# A nanobody against a Paenibacillus yanchengensis thioredoxin

The target was a thioredoxin family protein from Paenibacillus yanchengensis, or possibly one domain of it, with this sequence: MSVVVLTESNFYSTIGTGVALVDFWAPWCGPCLIQLDVTEELDTEMGDDVVFGKVNIDEELDFVIELGVNAIPTIIIFKNGQPVDTMSGILSKAVLKQKLDSYL

The starting binder was a nanobody (VHH), numbered here sequentially along its chain: DVQLQESGGGLVQAGGSLRLSCAASGSIDSFYFMGWWRQAPGKEREFVARINSRKTEKLADSVKGRFTISIDSAENTLALQMNRLKPEDTAVYYCFAGAFKFYWGQGTQVTVSS

The two are predicted to dock like this:
Amino acid sequence: MSVVVLTESNFYSTIGTGVALVDFWAPWCGPCLIQLDVTEELDTEMGDDVVFGKVNIDEELDFVIELGVNAIPTIIIFKNGQPVDTMSGILSKAVLKQKLDSYL
Amino acid sequence: DVQLQESGGGLVQAGGSLRLSCAASGSIDSFYFMGWWRQAPGKEREFVARINSRKTEKLADSVKGRFTISIDSAENTLALQMNRLKPEDTAVYYCFAGAFKFYWGQGTQVTVSS
Repeated sequence: MSVVVLTESNFYSTIGTGVALVDFWAPWCGPCLIQLDVTEELDTEMGDDVVFGKVNIDEELDFVIELGVNAIPTIIIFKNGQPVDTMSGILSKAVLKQKLDSYL
Repeated sequence: DVQLQESGGGLVQAGGSLRLSCAASGSIDSFYFMGWWRQAPGKEREFVARINSRKTEKLADSVKGRFTISIDSAENTLALQMNRLKPEDTAVYYCFAGAFKFYWGQGTQVTVSS
């Protein structure tokens, strides 16, 4: 389905079990919009096995800083609620799919 | 790379006022967020105030009504006006600026004596 909109209130309950990919973005961030297209494609292909979420830093900056994010676009992959991979910049679908498969 | 420099900290009596300033090495108008966080000894860094590029402000509940955040585009500075200061406001205050990357200043000490 669609990538889950994450906020501080639903974050930990959403990503707490299994493998999750979280895409940190902002509407003013052109490269982030490119990365979001990749995230949406991955959700279509892998959404049964991986939870895909997005956090709009315009609305969640305090929480985003608390998570240790210091740049966008950034993707964090979680396994059972723990961050296992943090990646900044634009990443291809192939790279992300390979990484997600390795954590399943 | 962006450099942020805080000034205006110091020692002040409870009930007094201070005005913090943060100068940026690049144009302040290039940031989407600017703000202030603070850290007291032995505590985690906490949010104080921020302002976004659309001039929408947010202040922590503990400082609402006492602190004011503003941008001076002509002076290329971010300011925090702190009124009716309390001992619990004692902390190192850090300037923050956010675009694609997030930048922090080195901090300025504010000490409020009773």

The site on the target was a largely hydrophobic surface. It ran from Trp28, Cys29 and Pro31, in the Trp-Cys-Gly-Pro-Cys motif typical of thioredoxin active sites, across Ile57, Leu61 and Ile65 to the loop from Val69 to Ile72. Asp58, Glu59 and Asp62 gave it an acidic edge. The nanobody met this surface with its three complementarity-determining loops (CDRs) and part of its framework.

All structures and outcomes described here came from computation, and none was measured. Each variant was built on the best design so far, called the reference, and compared with it.

## The aromatic residues of CDR1 and CDR3

The first variant combined Tyr32→Phe and Phe33→Leu in CDR1 with Phe102→Asn in CDR3. It was predicted to bind worse and was set aside. In the starting design, binder Tyr32 and Phe33 both lay against target Trp28, with Phe33 also reaching Ile57, Asp58 and Leu61. Binder Phe102 covered target Ile57, Leu61, Ile65, Val69 and Asn70, and its backbone hydrogen-bonded to that of Asn70. The variant could not be placed reliably on the target. A small, polar asparagine seemed ill-suited to so greasy a patch, although any of the swaps could have contributed.

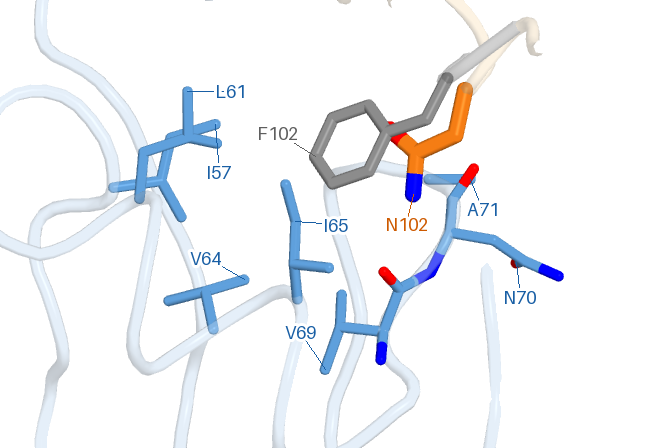
Phe102→Asn, laid onto the earlier design's pose near target Ile57, Leu61, Ile65, Val69 and Asn70, with the old side chain in gray, the new one in orange and target residues in blue. These views use one predicted model apiece and draw its polar contacts as dashes; the text counts only contacts that most of the models share.

Tyr32→Lys, made alone in CDR1, was predicted to be advantageous and gave a new reference. Lysine rested on target Trp28 just as tyrosine had, so the position did not need a ring. Its hydrocarbon stem can lie along an indole, and its positive charge may have suited this acidic target, but the unchanged contact did not establish a cause.

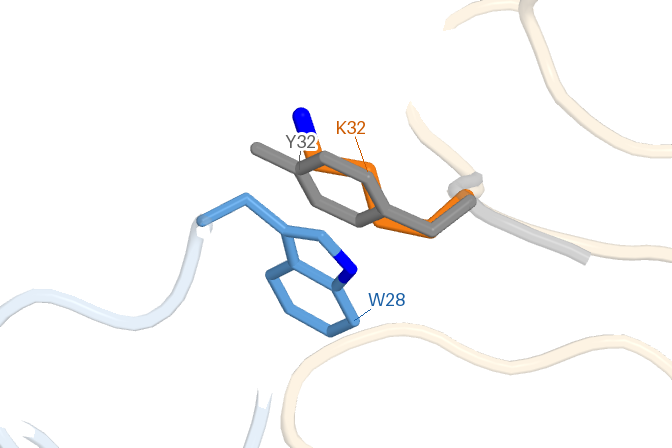
Tyr32→Lys beside target Trp28.

The next variant carried Phe33→Val in CDR1, Arg50→Ile in CDR2 and Phe100→Trp in CDR3. The predicted effect was strongly negative, and the reference stood. Binder Phe33 had covered target Trp28, Ile57 and Leu61, while Arg50 had leaned on Leu61 and formed a salt bridge with Asp62. Binder Phe100 had contacted target Trp28 and Cys29 and made a backbone hydrogen bond to Ile72. No dependable model of the new complex emerged. Lost coverage, a lost charge pair and added bulk were all plausible causes.

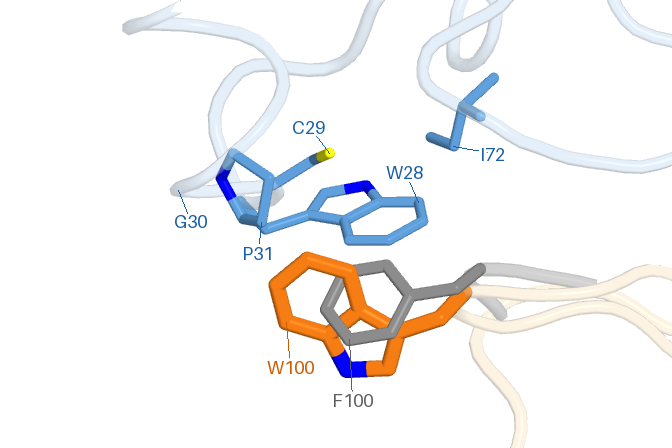
Phe100→Trp near target Trp28, Cys29, Pro31 and Ile72.

With Phe102→Tyr as its only swap, the nanobody was predicted to bind far worse, so phenylalanine stayed. This CDR3 ring had sat among target Ile57, Leu61, Val69 and Asn70, and with tyrosine the binding pose became uncertain. Tyrosine differs by just a hydroxyl group, which needs both room and a hydrogen-bonding partner. The hydrophobic patch probably could not accommodate it.

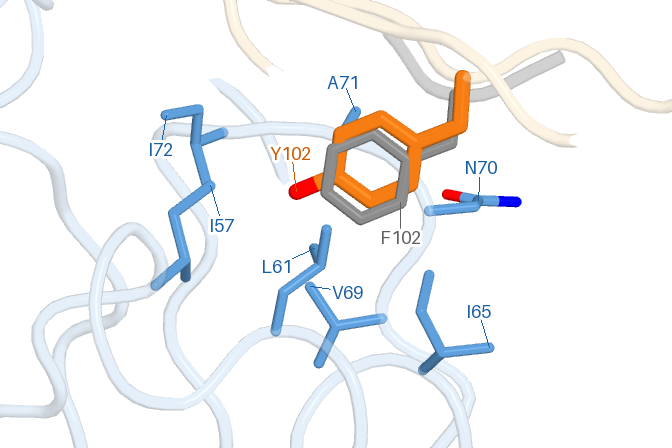
Phe102→Tyr among target Ile57, Leu61, Ile65, Val69 and Asn70.

## CDR3 beside the active-site motif

Phe33→Ile in CDR1 and Phe100→Leu in CDR3 were together predicted to improve binding, and both were carried forward. Binder Ile33 kept target Leu61 and touched Asp58, but gave up Trp28 and Ile57. Binder Leu100 also left Trp28, while retaining Cys29 and the backbone hydrogen bond to Ile72. Elsewhere, framework Trp37 gained contact with target Leu61, and binder Lys58 lost its salt bridge to Asp62. Smaller hydrophobic side chains may have let the nanobody settle more comfortably, though neither swap could be credited alone.

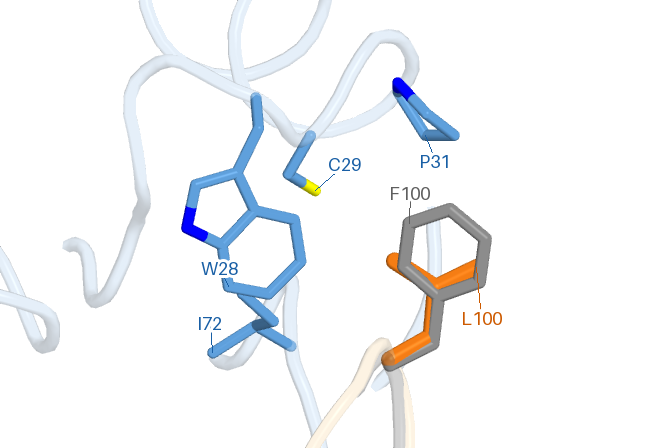
Phe100→Leu near target Trp28, Cys29, Pro31 and Ile72.

A pair of CDR3 swaps, Leu100→Gln and Phe102→Leu, was predicted to be severely damaging and was discarded. Binder Leu100 had rested on target Cys29 and Phe102 on the patch around Ile57 and Val69, and the variant had no convincing pose. Glutamine brought a polar amide to a nonpolar contact, while leucine offered less surface than the ring it replaced. Either change might have loosened the loop's hold.

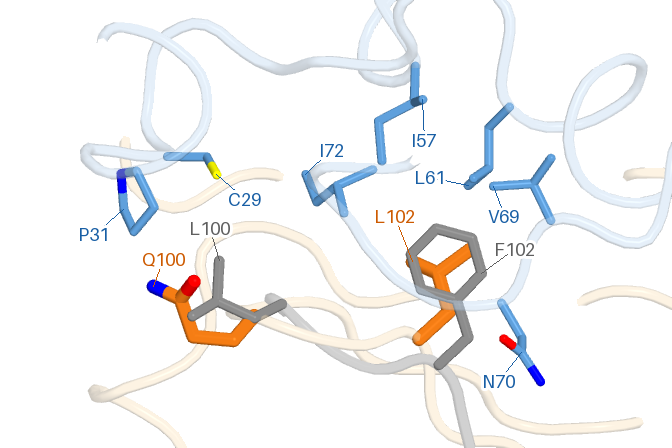
Leu100→Gln and Phe102→Leu near target Cys29, Pro31, Ile57, Leu61, Val69 and Ile72.

Leu100→Trp was then made alone, and this variant was also predicted to bind much worse than the reference. The backbone hydrogen bond to target Ile72 survived, but the side-chain contact with Cys29 disappeared. The large indole apparently could not fit where leucine had, which suggested that shape mattered here as well as hydrophobicity. Leucine was retained.

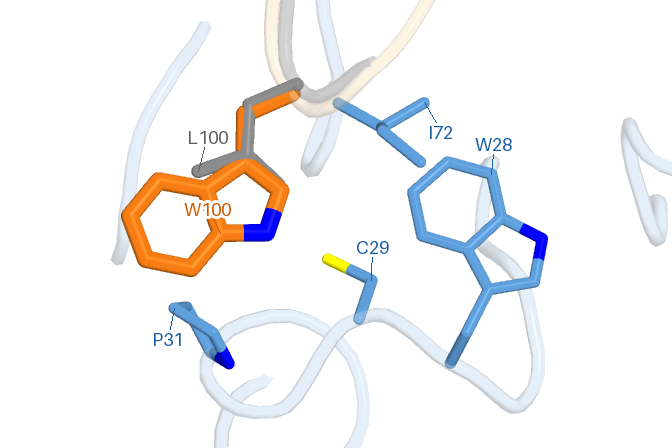
Leu100→Trp near target Trp28, Cys29, Pro31 and Ile72.

At the neighbouring CDR3 position, Lys101→Gln was predicted to be tolerated, with no appreciable change, and the reference kept its lysine. Both side chains only grazed target Asn70 and Ala71. The positive charge therefore seemed to contribute little at this spot.

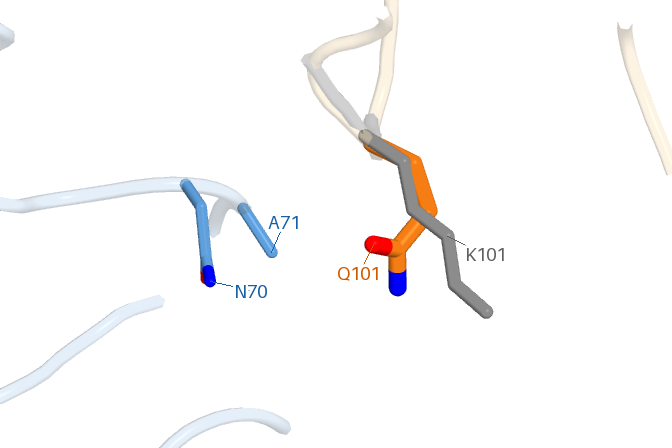
Lys101→Gln beside target Asn70 and Ala71.

## Around target Asp58 and Leu61

Met34→Leu in CDR1 came with Asn52→Ile in CDR2. The predicted effect was positive, and the variant became the reference. Binder residue 34 had no lasting contact with the target before or after. Asn52 had none either, but Ile52 reached target Asp58, presumably lying against its nonpolar portion.

The surrounding contacts shifted too. Binder Ile33 moved from target Asp58 to Trp28, and framework Trp37 gained a hydrogen bond to Asp62, while binder Arg50 and Phe102 lost touch with Leu61. The benefit could have come from the new contact, from this reseating or from altered packing within the nanobody.

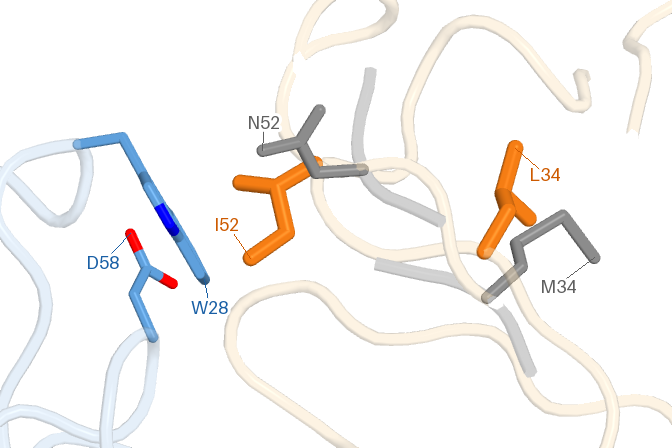
Asn52→Ile and Met34→Leu, shown with target Trp28 and Asp58.

Phe96→Ser, at the base of CDR3, was predicted to weaken binding greatly and was not kept. The phenylalanine had covered Leu61 and Ile65 on the target's helix, and without it the nanobody could not be positioned with confidence. Serine is too short and polar to cover the same surface, so the swap probably left a gap in the hydrophobic centre of the interface.

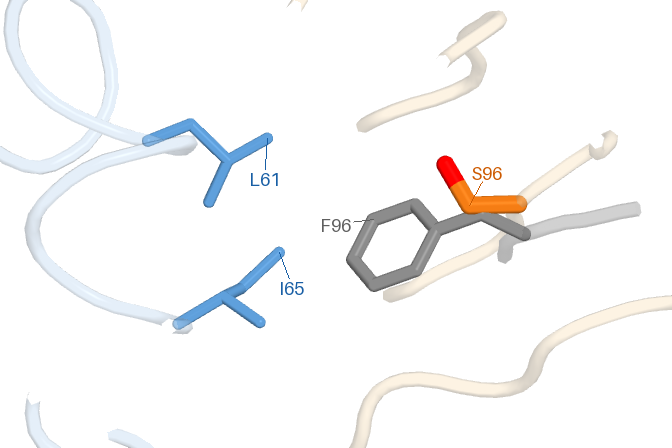
Phe96→Ser facing target Leu61 and Ile65.

For Ile33→Trp in CDR1, the predicted effect was neutral, and isoleucine remained. Tryptophan kept target Trp28 and Leu61 and extended to Ile57 and Asp58. Binder Arg50 regained its salt bridge to target Asp62, Leu100 packed against Ile72, and Phe102 returned to Leu61. In exchange, binder Trp37 lost its contacts with target Leu61 and Asp62, and Ile52 lost Asp58. Position 33 evidently had room for a large ring, but the gains and losses appeared to cancel.

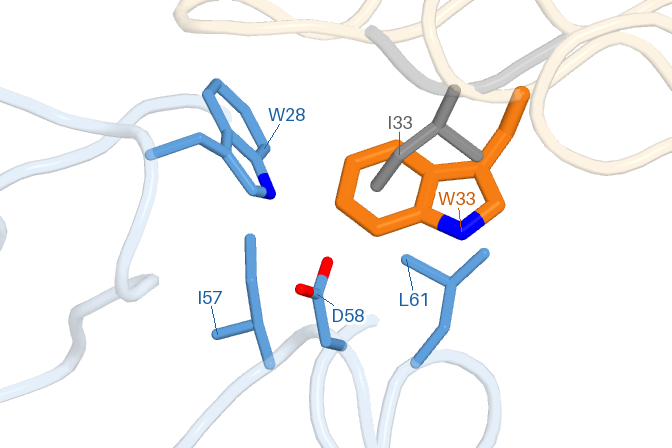
Ile33→Trp among target Trp28, Ile57, Asp58 and Leu61.

Another variant joined Ser53→Thr in CDR2 to Ala99→Gly and Phe102→Asn in CDR3. It was predicted to bind far worse and was dropped, having yielded no trustworthy pose. Binder Ser53 and Ala99 had only brushed target Trp28, with Ala99 also skimming Ile72, whereas Phe102 had been seated on Ile57, Val69 and Asn70. Loss of that ring was the likeliest cause, given the earlier result with tyrosine, although glycine could also have made the loop too flexible.

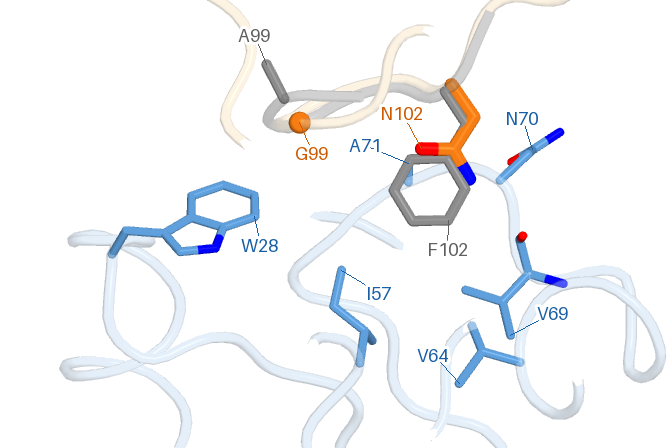
Phe102→Asn and Ala99→Gly, laid onto the earlier design's pose near target Trp28, Ile57, Val69 and Asn70.

The single CDR1 swap Ile33→Asp was predicted to be highly damaging, leaving the reference unchanged. Isoleucine's contacts with target Trp28 and Leu61 vanished, and the new carboxylate lay close to the like charge of Asp58. Binder Ile52 also lost Asp58, and renewed contacts from Arg50 and Phe102 to target Leu61 did not compensate. Repulsion and lost hydrophobic packing probably acted together, at a position that had accepted nonpolar side chains of quite different sizes.

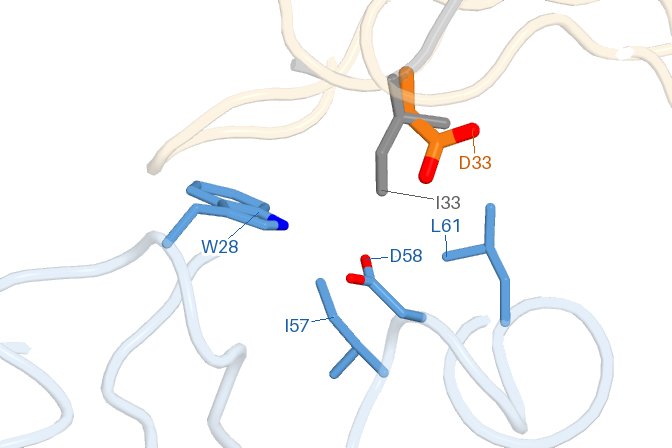
Ile33→Asp near target Trp28, Ile57, Asp58 and Leu61.

## The CDR2 rim and the CDR3 loop

The variant with Thr56→Asp in CDR2 was predicted to bind better and took over as the reference. Neither threonine nor aspartate made a persistent contact with the target, so the contacts did not explain the gain. An influence on the shape of CDR2 was one possibility.

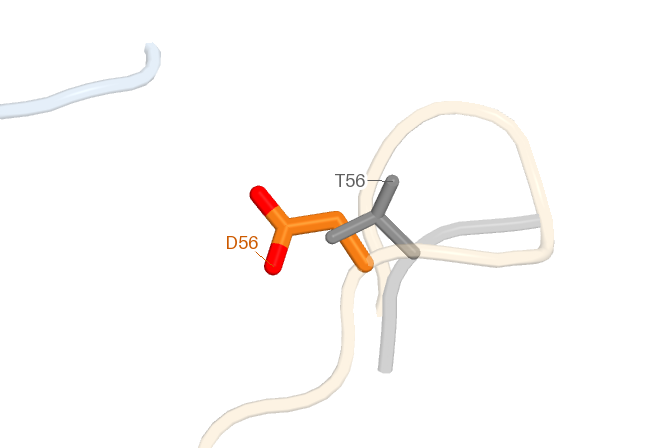
Thr56→Asp, with no target residue close enough to be drawn.

Ile52→Leu in CDR2 and Leu100→Phe in CDR3 had a strongly negative predicted effect, and neither was adopted. Binder Leu52 still touched target Asp58. Binder Phe100 kept leucine's contacts with target Cys29, Pro31 and the Ile72 backbone and added Trp28, but binder Ile33 lost a contact it had by then made with Ile57. The bulkier ring may have pushed CDR1 out of place, or the different branching at position 52 may have mattered. Touching more of the target at one position did not ensure a better design.

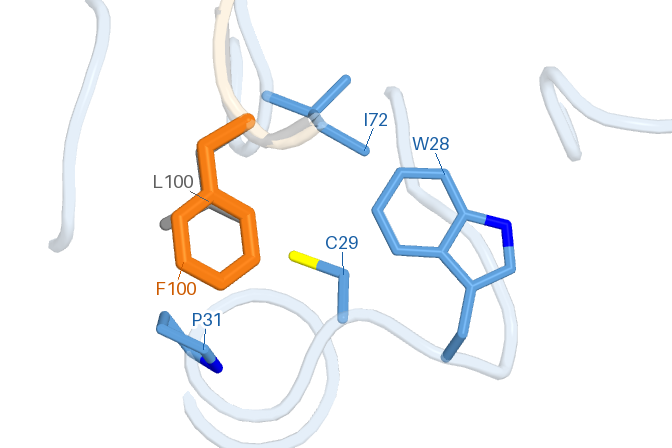
Leu100→Phe near target Trp28, Cys29, Pro31 and Ile72.

Lys55→Val in CDR2, combined with Leu100→Asp and Lys101→Arg in CDR3, was predicted to be very damaging, and the reference was kept. Binder residue 55 stayed clear of the target, and Arg101 grazed Asn70 and Ala71 as lysine had. Binder Asp100 held the backbone hydrogen bond to target Ile72 but lost Cys29 and Pro31, and a gained contact between framework Phe47 and target Asp62 did not offset the damage. A short, charged side chain facing a nonpolar surface was the most plausible cause, though it was not tested alone.

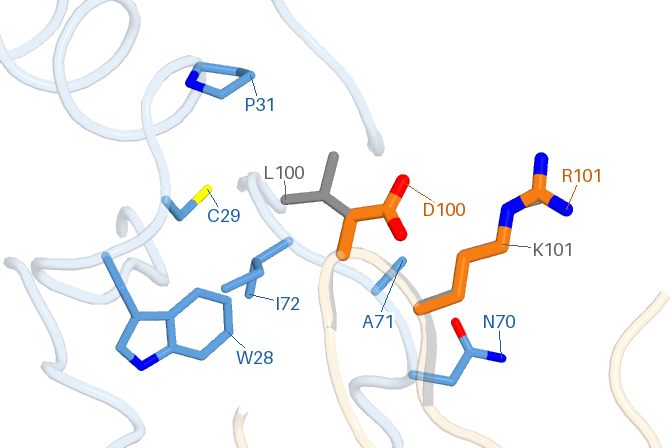
Leu100→Asp and Lys101→Arg near target Cys29, Pro31, Asn70, Ala71 and Ile72.

With Ser53→Val in CDR2 and Gly98→Ala and Lys101→Asn in CDR3, the nanobody was predicted to bind better, and all three swaps entered the reference. Binder Val53 lost serine's faint contact with target Trp28, residue 98 remained out of contact, and Asn101 only skimmed Asn70 and Ala71, like the lysine before it. Binder Phe102, however, now also packed against target Ala71 and Ile72. Alanine restricts the backbone more than glycine does and may have steadied CDR3, but the individual contributions were unresolved.

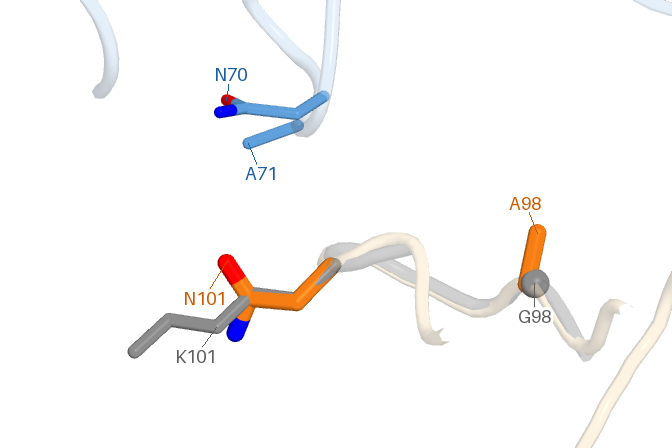
Lys101→Asn and Gly98→Ala, shown with target Asn70 and Ala71.

Lys55→Arg in CDR2 was combined with Phe96→Asn and Leu100→Glu in CDR3. Predicted binding was far worse, and the variant was set aside. In the reference, binder Lys55 now formed salt bridges with target Asp58 and Glu59, while Phe96 covered Leu61 and Ile65 and Leu100 lay on Cys29. The variant gave no reliable pose. Arginine preserved the positive charge, so suspicion fell mainly on the polar replacements at the hydrophobic contacts.

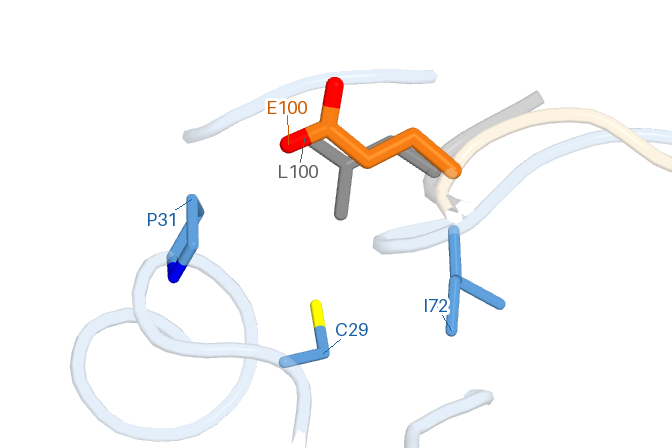
Leu100→Glu near target Cys29, Pro31 and Ile72.

## The complete interface

The best design overall carried Tyr32→Lys, Phe33→Ile, Met34→Leu, Asn52→Ile, Ser53→Val, Thr56→Asp, Gly98→Ala, Phe100→Leu and Lys101→Asn. It was predicted to bind far better than the starting nanobody, and its interface was modelled with confidence.

Its sequence was: DVQLQESGGGLVQAGGSLRLSCAASGSIDSFKILGWWRQAPGKEREFVARIIVRKDEKLADSVKGRFTISIDSAENTLALQMNRLKPEDTAVYYCFAAALNFYWGQGTQVTVSS

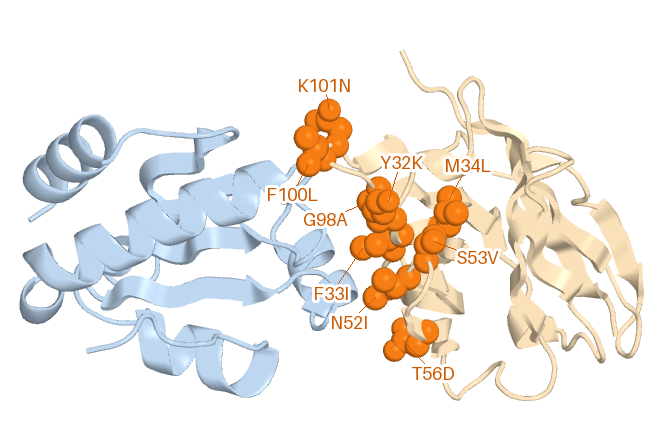
The whole final complex, with the target in pale blue, the binder in pale orange and the side chains that differ from the start as orange spheres.

## What the target wants from a binder

The predictions favored a hydrophobic centre built on binder Phe96 and Phe102. Phe96 covered target Leu61 and Ile65, supported by framework Trp37 and Trp104, while Phe102 lay against Ile57 and the loop from Val69 to Ile72. Backbone hydrogen bonds from binder residues 100 and 102 to target Ile72 and Asn70 tied CDR3 to that loop.

Beside this centre, the predictions favored leucine at binder position 100, against target Cys29. Position 33, facing Trp28, Ile57 and Leu61, needed a nonpolar side chain, with isoleucine and tryptophan faring alike. At the rim, lysine was preferred to tyrosine at position 32, and position 101 did not need a charge. In the best model, binder Lys55, Ile52, Trp37 and Phe47 met the target's acidic edge, although their separate contributions were not established.

The clearest things to avoid, according to single swaps, were aspartate at binder position 33, serine at 96, tryptophan at 100 and even tyrosine at 102. Combined swaps pointed the same way: every variant with a polar or charged side chain at 96, 100 or 102 was predicted to bind worse.